The target was a zinc finger CGNR domain-containing protein from Gammaproteobacteria.

Target sequence: MTGTVSITNRGGPWLLADQIALDFINTVAMTDKVTHDFLQADDDVLHWLNKAGIEIQASRNALPGPPGELLLSARTLRELIRSLVEKKKHGQQFDPDGLNEYLRKIVSYPKIITDSEGTYQIIRCSETASPANALGIIAEAAAKLLTEGNFDYIRQCEHPDCTLWFYDRTKAHRRRWCSMALCGNRIKIAKFRQKAETEKS

Starting nanobody, numbered sequentially along the chain: DVQLVESGGGLVQAGGSLRLSCAASGFTFSLTIMYWGRQAPGKGREWVSGISGIPGDTYYADSVKGRFTISRDNAKNTLYLQMNNLKPEDTALYYCARYDLLSGGISYWGQGTQVTVSS

Predicted complex (target, then binder):
């Protein structure tokens, strides 16, 4: 599978869920009644990780494994997380073992650095910014969501043609749409047109 | 212990078909990305096809796209490779492999099953 990220009518994949594990599962989404998987090649995964703010040094030191392994690994983790989120949302028990395999691969250590002012500081870093470690970071975000998240506020967009998940962190917890630009305005425009047609009849 | 046992190879005429099987044990097959590889006489190993456990996404090398189909049966811990429209250049020792980026990239190989395609 050799391809680049396809530009769709809506410019996905989106980073609108206010939680990175939800943004990750949103890399498969329905728009205009068509399901799109925005991860089609290893490069799509690398691009998404970069957009999500996860540093990767994969370009010079290509993965030692088979071609497409990053893609297959990323899609596996994505669908695992989706399954766990869906189970939790519906009050079902979930098996954490698969996610725990990803979590044990997170390798970080403390390091003393000198900041721009010459002050010594301690930071958490990893020896390499590998794709495996990057997927582990996403798995950790999923684990935090599943254990600490309030699933009353972890919801899917109410637009009938949208499958995007989001974490509603608004004060009133009344967010209904993945975004106003993507789905909220579409509903308002449709209601305006429906009302105008009714008033003319 | 991890064990991978291939079967289903043989001699077949060009244009023919074979179905390879790989029986797996000693690990959580349903969560593991599995591959078929091959090694032709006097050549290095090459990756042929791969399949994830969830959601079952597949990869194919360009040389086999449209002719080979990888599949798995998670209930039977078995990996398959359906090979159609075989060509003499498909002659090789075929092996299944377990490879997982997140398990540190460790590969476990079976002993292989020979496929010979006569012209």
């Amino acid at each position: 599978m050799t391809g680049t990220v396809s530009i769709t009518n809506r410019g996905g994949p989106w980073l609108l869920a206010d939680q990175i594990a939800l943004d990750f599962i949103n890399t498969v989404a329905m728009t205009d009644k068509v399901t799109h998987d925005f991860l089609q090649a290893d490069d799509d995964v690398l691009h998404w990780l970069n957009k999500a703010g996860i540093e990767i040094q994969a370009s010079r030191n290509a993965l030692p494994g088979p071609p497409g392994e990053l893609l297959l690994s990323a899609r596996t983790l994505r669908e695992l997380i989706r399954s766990l989120v869906e189970k939790k949302k519906h009050g079902q028990q979930f098996d954490p073992d698969g996610l725990n395999e990803y979590l044990r691969k997170i390798v970080s250590y403390p390091k003393i650095i000198t900041d721009s002012e010459g002050t010594y500081q301690i930071i958490r870093c990893s020896e390499t910014a590998s794709p495996a470690n990057a997927l582990g970071i996403i798995a950790e975000a999923a684990a935090k969501l599943l254990t600490e998240g309030n699933f009353d506020y972890i919801r899917q967009c109410e637009h009938p043609d949208c499958t995007l998940w989001f974490y509603d962190r608004t004060k009133a917890h009344r967010r209904r749409w993945c975004s106003m630009a993507l789905c909220g305005n579409r509903i308002k425009i449709a209601k305006f047109r429906q009302k105008a047609e009714t008033e003319k009849s | 212990d991890v064990q991978l046992v291939e079967s289903g190879g043989g001699l077949v005429q060009a244009g023919g078909s074979l179905r390879l099987s790989c029986a797996a044990s000693g690990f959580t097959f349903s969560l593991t990305i599995m591959y078929w590889g091959r090694q032709a006489p006097g050549k290095g190993r090459e990756w042929v096809s791969g399949i994830s456990g969830i959601p079952g996404d597949t990869y194919y090398a360009d040389s086999v796209k449209g002719r080979f189909t990888i599949s798995r049966d998670n209930a039977k811990n078995t990996l398959y490779l359906q090979m159609n429209n075989l060509k003499p250049e498909d002659t090789a020792l075929y092996y299944c492999a377990r490879y997982d980026l997140l398990s540190g990239g460790i590969s476990y190989w079976g002993q292989g099953t020979q496929v010979t395609v006569s012209s």

Every structure and outcome here reflects how a prediction model saw the interface, and none was measured in a laboratory.

The first variant carried L102D in CDR3, where the binder's Leu102 lay against target Tyr102 and made a backbone hydrogen bond to Lys105. It underperformed the starting design in silico. The model could not place it confidently, perhaps because a short, charged aspartate was a poor substitute for leucine beside an aromatic ring.

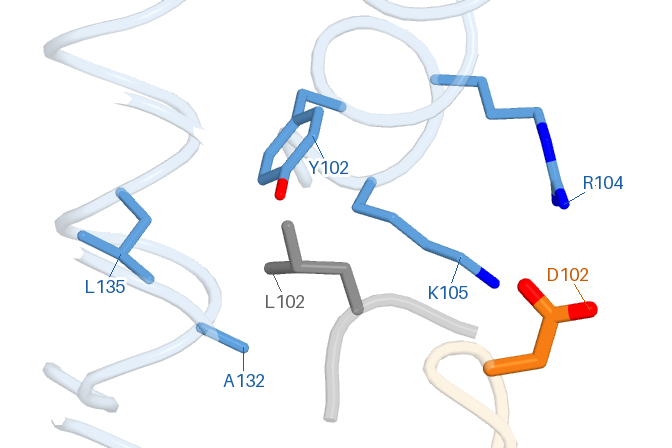
L102D is overlaid on the earlier pose, with the old side chain gray, the new one orange and target residues, including Tyr102 and Lys105, blue. These views use one predicted model apiece and draw its polar contacts as dashes; a bond that most other predictions lack is treated as absent in the text.

D57E lengthened the CDR2 residue Asp57, which touched target Arg75 and formed a salt bridge with it. Computed binding went down. No reliable pose emerged, but since glutamate kept the charge, the extra length may have been hard to accommodate.

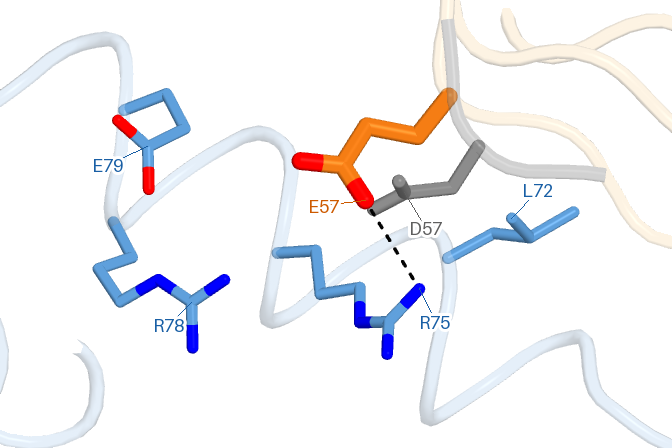
D57E is shown with target Leu72, Arg75, Arg78 and Glu79.

P55G+L101I altered two binder loops. Pro55 in CDR2 had rested on target Glu79, while Leu101 in CDR3 touched target Glu69, Pro131 and Ala132 and hydrogen-bonded to Glu69 through its backbone. The pair was predicted to be deleterious. Without a trustworthy pose, the cost of a looser backbone could not be separated from that of a differently branched side chain.

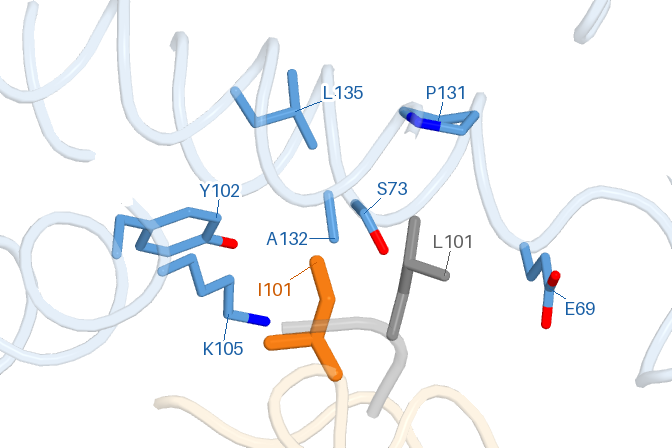
L101I appears among target residues including Glu69, Pro131 and Ala132.

D57A, again made on the starting design, removed the carboxylate that paired with target Arg75. The modelled interaction got much stronger, and this variant became the current lead. Ala57 still touched Arg75, but the pose shifted. The binder's Tyr35 gained hydrogen bonds to the backbone of target Pro67 and Glu69, along with packing against Leu72. Meanwhile, binder Tyr99 let go of target Gly65, and binder Leu101 lost its backbone bond to Glu69. A small, neutral side chain probably allowed a seating worth more than the salt bridge.

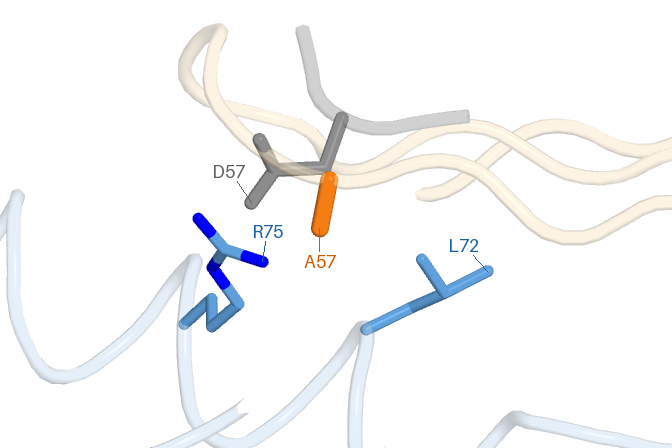
D57A is drawn beside target Leu72 and Arg75.

I51E put a charge in place of Ile51, a CDR2 residue that only grazed target Leu72. This variant was expected to be a weaker binder than the current lead. Glu51 remained just as peripheral, while binder Tyr59 gained contact with target Gly68 and binder Ile54 lost target Leu80. Position 51 usually faces into the nanobody fold, so the charge may have disturbed the loop's support.

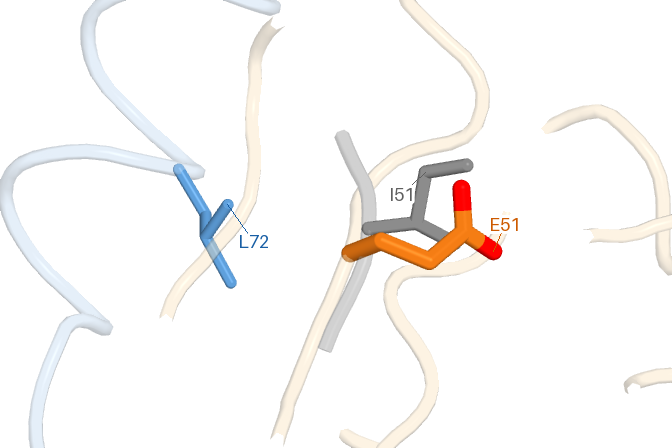
I51E is shown near target Leu72.

I54R+G56Y enlarged two CDR2 residues. Ile54 had leaned on target Glu79 and Leu80, and the backbone of Gly56 had hydrogen-bonded to target Arg75. Computed binding fell sharply. Neither new residue held a lasting contact, and binder Ile33 lost target Ser73, although binder Pro55 and Tyr59 picked up some packing. Losing either the hydrophobic isoleucine or glycine's backbone freedom could have been responsible.

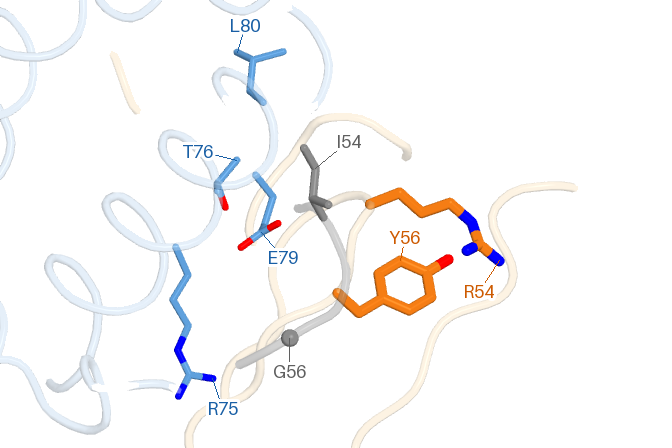
I54R+G56Y is displayed with target Arg75, Thr76, Glu79 and Leu80.

In CDR3, Y99W+S103Y replaced Tyr99, which touched target Pro66 and Glu69 and hydrogen-bonded to the latter, and Ser103, which brushed target Lys105. The variant underperformed the current lead by a wide margin in silico. Its placement was uncertain. Tryptophan lacks the tyrosine hydroxyl, and both mutations added bulk, so a lost bond and crowding were each plausible.

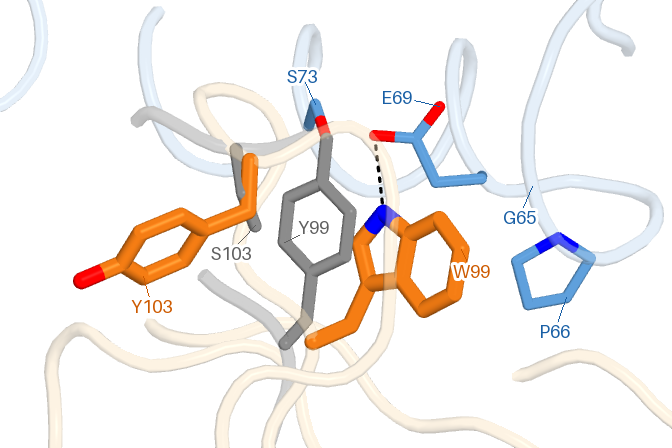
Y99W+S103Y is shown with target Gly65, Pro66, Glu69 and Ser73.

I51W returned to the binder's Ile51 and its glancing contact with target Leu72. The mutation was predicted to be strongly deleterious, and the model settled on no dependable complex. Together with the glutamate result, this suggested a structural role for Ile51 that neither a charge nor a large ring could fill.

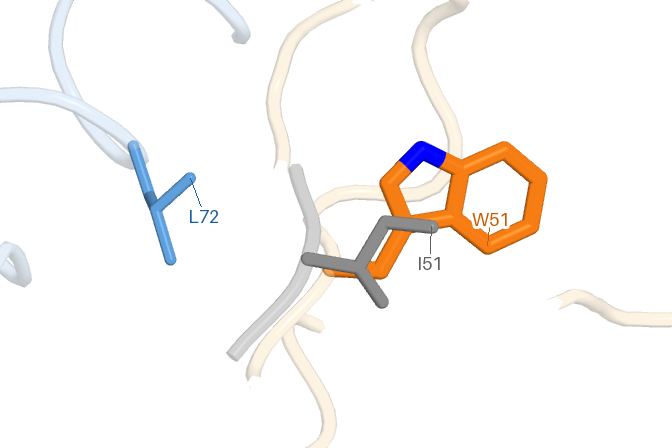
I51W is drawn next to target Leu72.

G53R+T58N changed the binder's Gly53, whose backbone hydrogen-bonded to target Thr76, and Thr58, which scarcely reached target Leu72. The modelled interaction got far weaker. New contacts could not be assigned. Arginine may not have fitted where glycine let the loop approach the target helix, though a contribution from Asn58 could not be excluded.

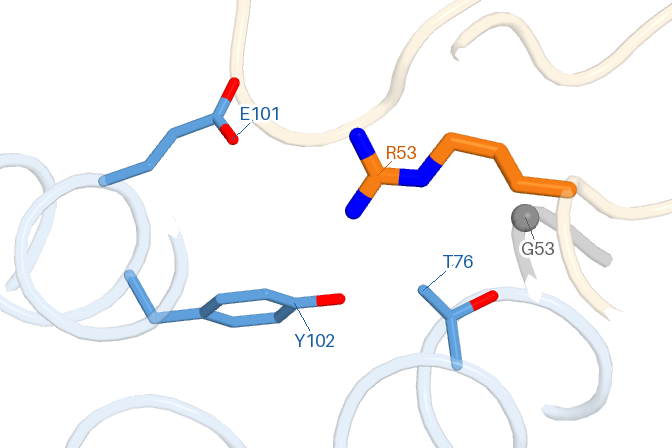
G53R appears with target Thr76, Glu101 and Tyr102.

P55G+L101I was then made on the current lead, which carried D57A. Here the binder's Pro55 had no persistent contact, and its Leu101 lay against target Tyr102 with a backbone bond to Lys105. The variant outperformed the current lead in silico and replaced it, carrying all three mutations forward. Gly55 took over from Gly56 in bonding to target Arg75, binder Ile54 gained a backbone bond to target Thr76, and Ile101 touched target Tyr102 and Ala132. The same pair had been unfavorable on the starting design, so the pose shift from D57A had probably changed what these positions needed.

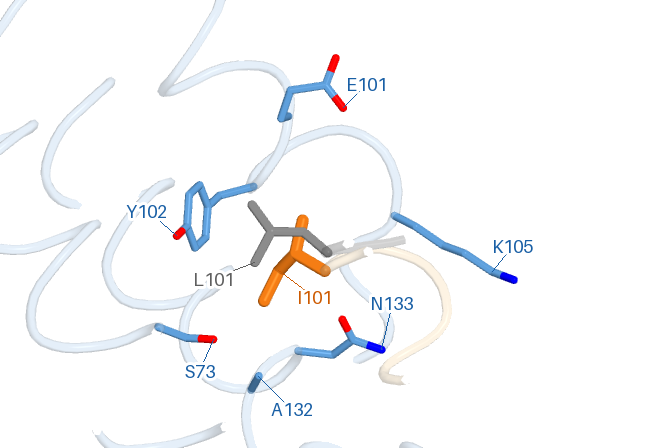
L101I is shown among target residues including Tyr102, Lys105 and Ala132.

L102H exchanged the binder's Leu102, by now resting on target Arg104, for histidine. It was predicted to be neutral and was not kept. His102 touched and hydrogen-bonded to both Glu101 and Arg104 of the target. Such bonds may only have repaid the cost of taking polar groups out of water, so a richer contact pattern did not guarantee a gain.

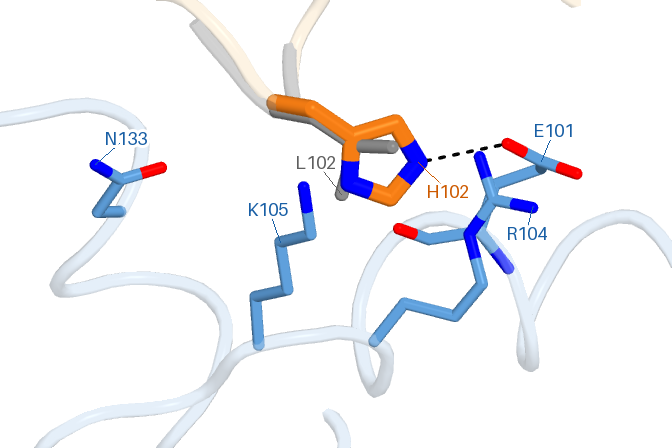
L102H is drawn with target Glu101, Arg104, Lys105 and Asn133.

S52M+I54R altered CDR2 at Ser52, which sat against target Leu72, and Ile54, which contacted target Thr76, Glu79 and Leu80 and bonded to Thr76 through its backbone. Computed binding dropped steeply, leaving no credible pose. Longer side chains may have pushed the loop off the helix. Both variants containing Arg54 had fared badly, but neither tested it alone.

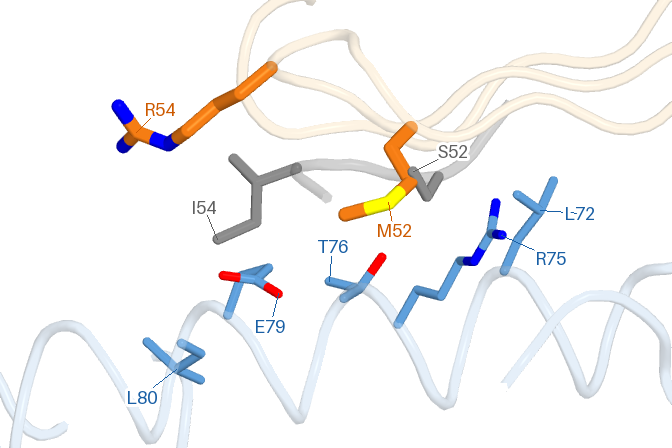
S52M+I54R is displayed with target residues including Leu72, Thr76, Glu79 and Leu80.

I33D+I54H replaced that same Ile54 along with Ile33 of CDR1, which lay against target Leu72 and Ser73. The result was expected to be a much weaker binder. It could not be positioned with confidence. Trading two hydrophobic side chains for polar ones probably left the target's leucines without suitable partners, although each mutation's share was unknown.

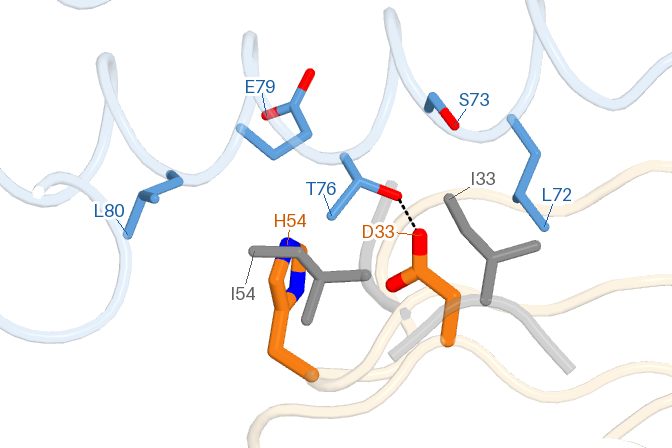
I33D+I54H appears with target Leu72, Ser73, Thr76, Glu79 and Leu80.

S30R+I101L changed Ser30, a CDR1 residue with no stable hold on the target, and reverted Ile101, which touched target Tyr102 and Ala132. Computed binding stayed about level, and the current lead was retained. Arg30 also found no steady partner, while Leu101 kept Tyr102 but not Ala132. Position 101 seemed to accept either aliphatic residue, unless the two mutations offset each other.

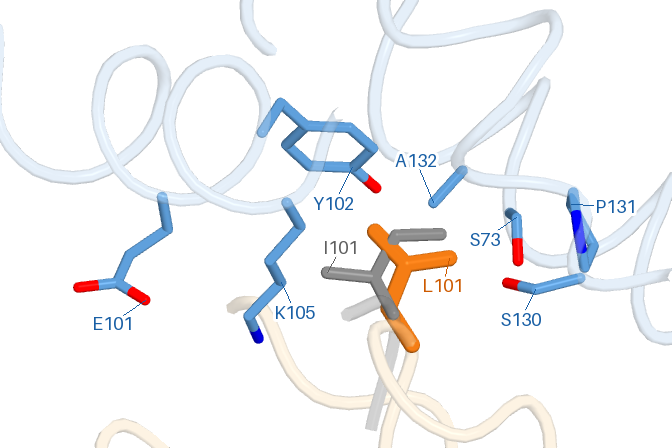
I101L is shown with target residues including Tyr102, Pro131 and Ala132.

Y35V+Y99F substituted two binder tyrosines. Tyr35 had contacted target Pro66, Pro67 and Leu72 and bonded to the backbone of Pro67 and Glu69. Tyr99 had touched target Pro66 and Glu69, also bonding to Glu69. The modelled interaction weakened greatly, and no convincing pose remained. Both hydroxyls and one ring were gone, which likely undid the grip on the target's proline-containing loop.

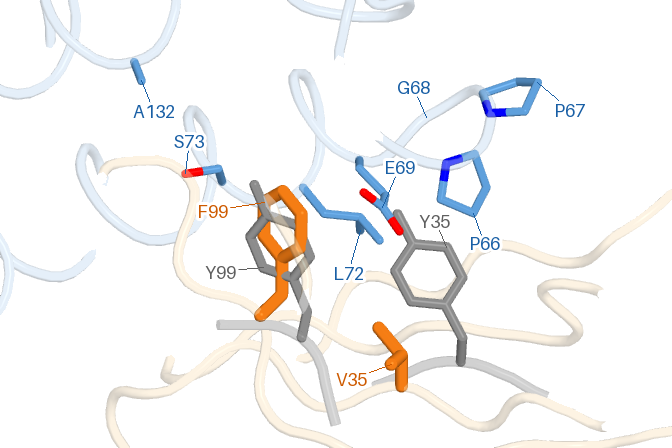
Y35V+Y99F is drawn with target residues including Pro66, Pro67, Glu69 and Leu72.

G55P+S103A restored proline at the binder's Gly55, whose backbone bonded to target Arg75, and trimmed its Ser103, which had no consistent contact. The variant underperformed in silico. Pro55 touched target Glu79 in place of the Arg75 bond, Ala103 skimmed target Lys105, and binder Ile54 lost both its bond and its packing with Thr76. Proline's rigid ring may have reshaped CDR2. This hinted that Gly55 mattered more than Ile101 in the earlier gain, though no variant isolated it.

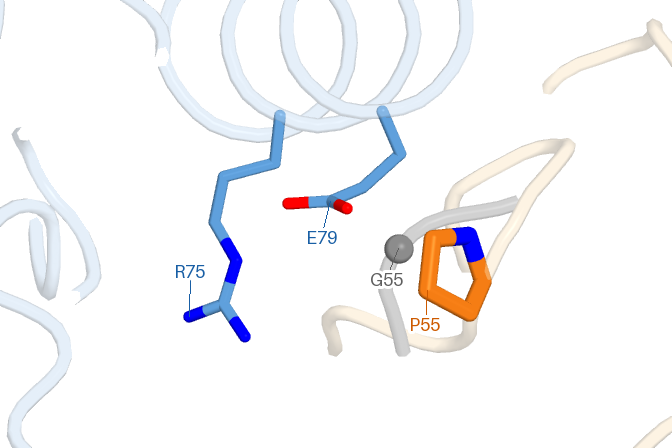
G55P is shown beside target Arg75 and Glu79.

The best design overall was P55G+D57A+L101I, which had a confidently modelled interface and was expected to be a much stronger binder than the start.

Final sequence: DVQLVESGGGLVQAGGSLRLSCAASGFTFSLTIMYWGRQAPGKGREWVSGISGIGGATYYADSVKGRFTISRDNAKNTLYLQMNNLKPEDTALYYCARYDILSGGISYWGQGTQVTVSS

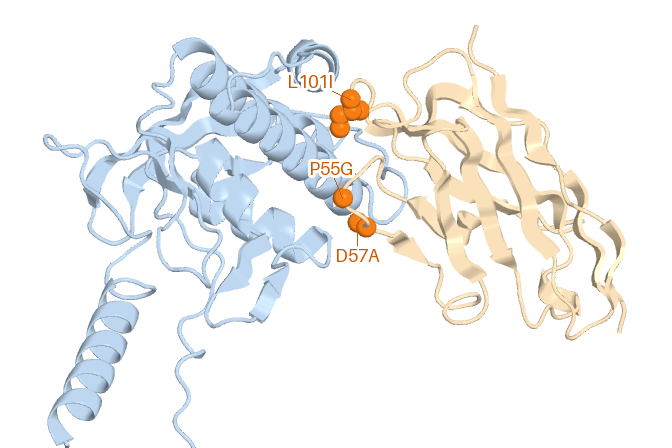
The final complex is shown with the target pale blue, the binder pale orange and the side chains that differ from the start as orange spheres.

The predictions favored a binder that met the target's Pro66 and Pro67 with aromatic side chains. Binder Tyr35, Trp47, Tyr59 and Tyr99 did this, helped by Ile106, and Tyr35 and Tyr99 added hydrogen bonds around target Glu69. Along the target helix from Leu71 to Leu80, they favored hydrophobic binder residues at Ile33 and Ile54 and small ones at Ser52, Gly53, Gly55 and Ala57, with the CDR2 backbone bonding to target Arg75 and Thr76. The clearest single preference was alanine over an acid at position 57, despite the nearby arginine.

In CDR3, an aliphatic residue at position 101 suited target Tyr102, while binder position 102 accepted leucine or histidine in the final pose and had disfavored aspartate in the starting one. The predictions also argued against glutamate or tryptophan in place of binder Ile51. On the less direct evidence of paired mutations, they discouraged crowding CDR2, making positions 33 and 54 polar, and giving up the tyrosines at 35 and 99.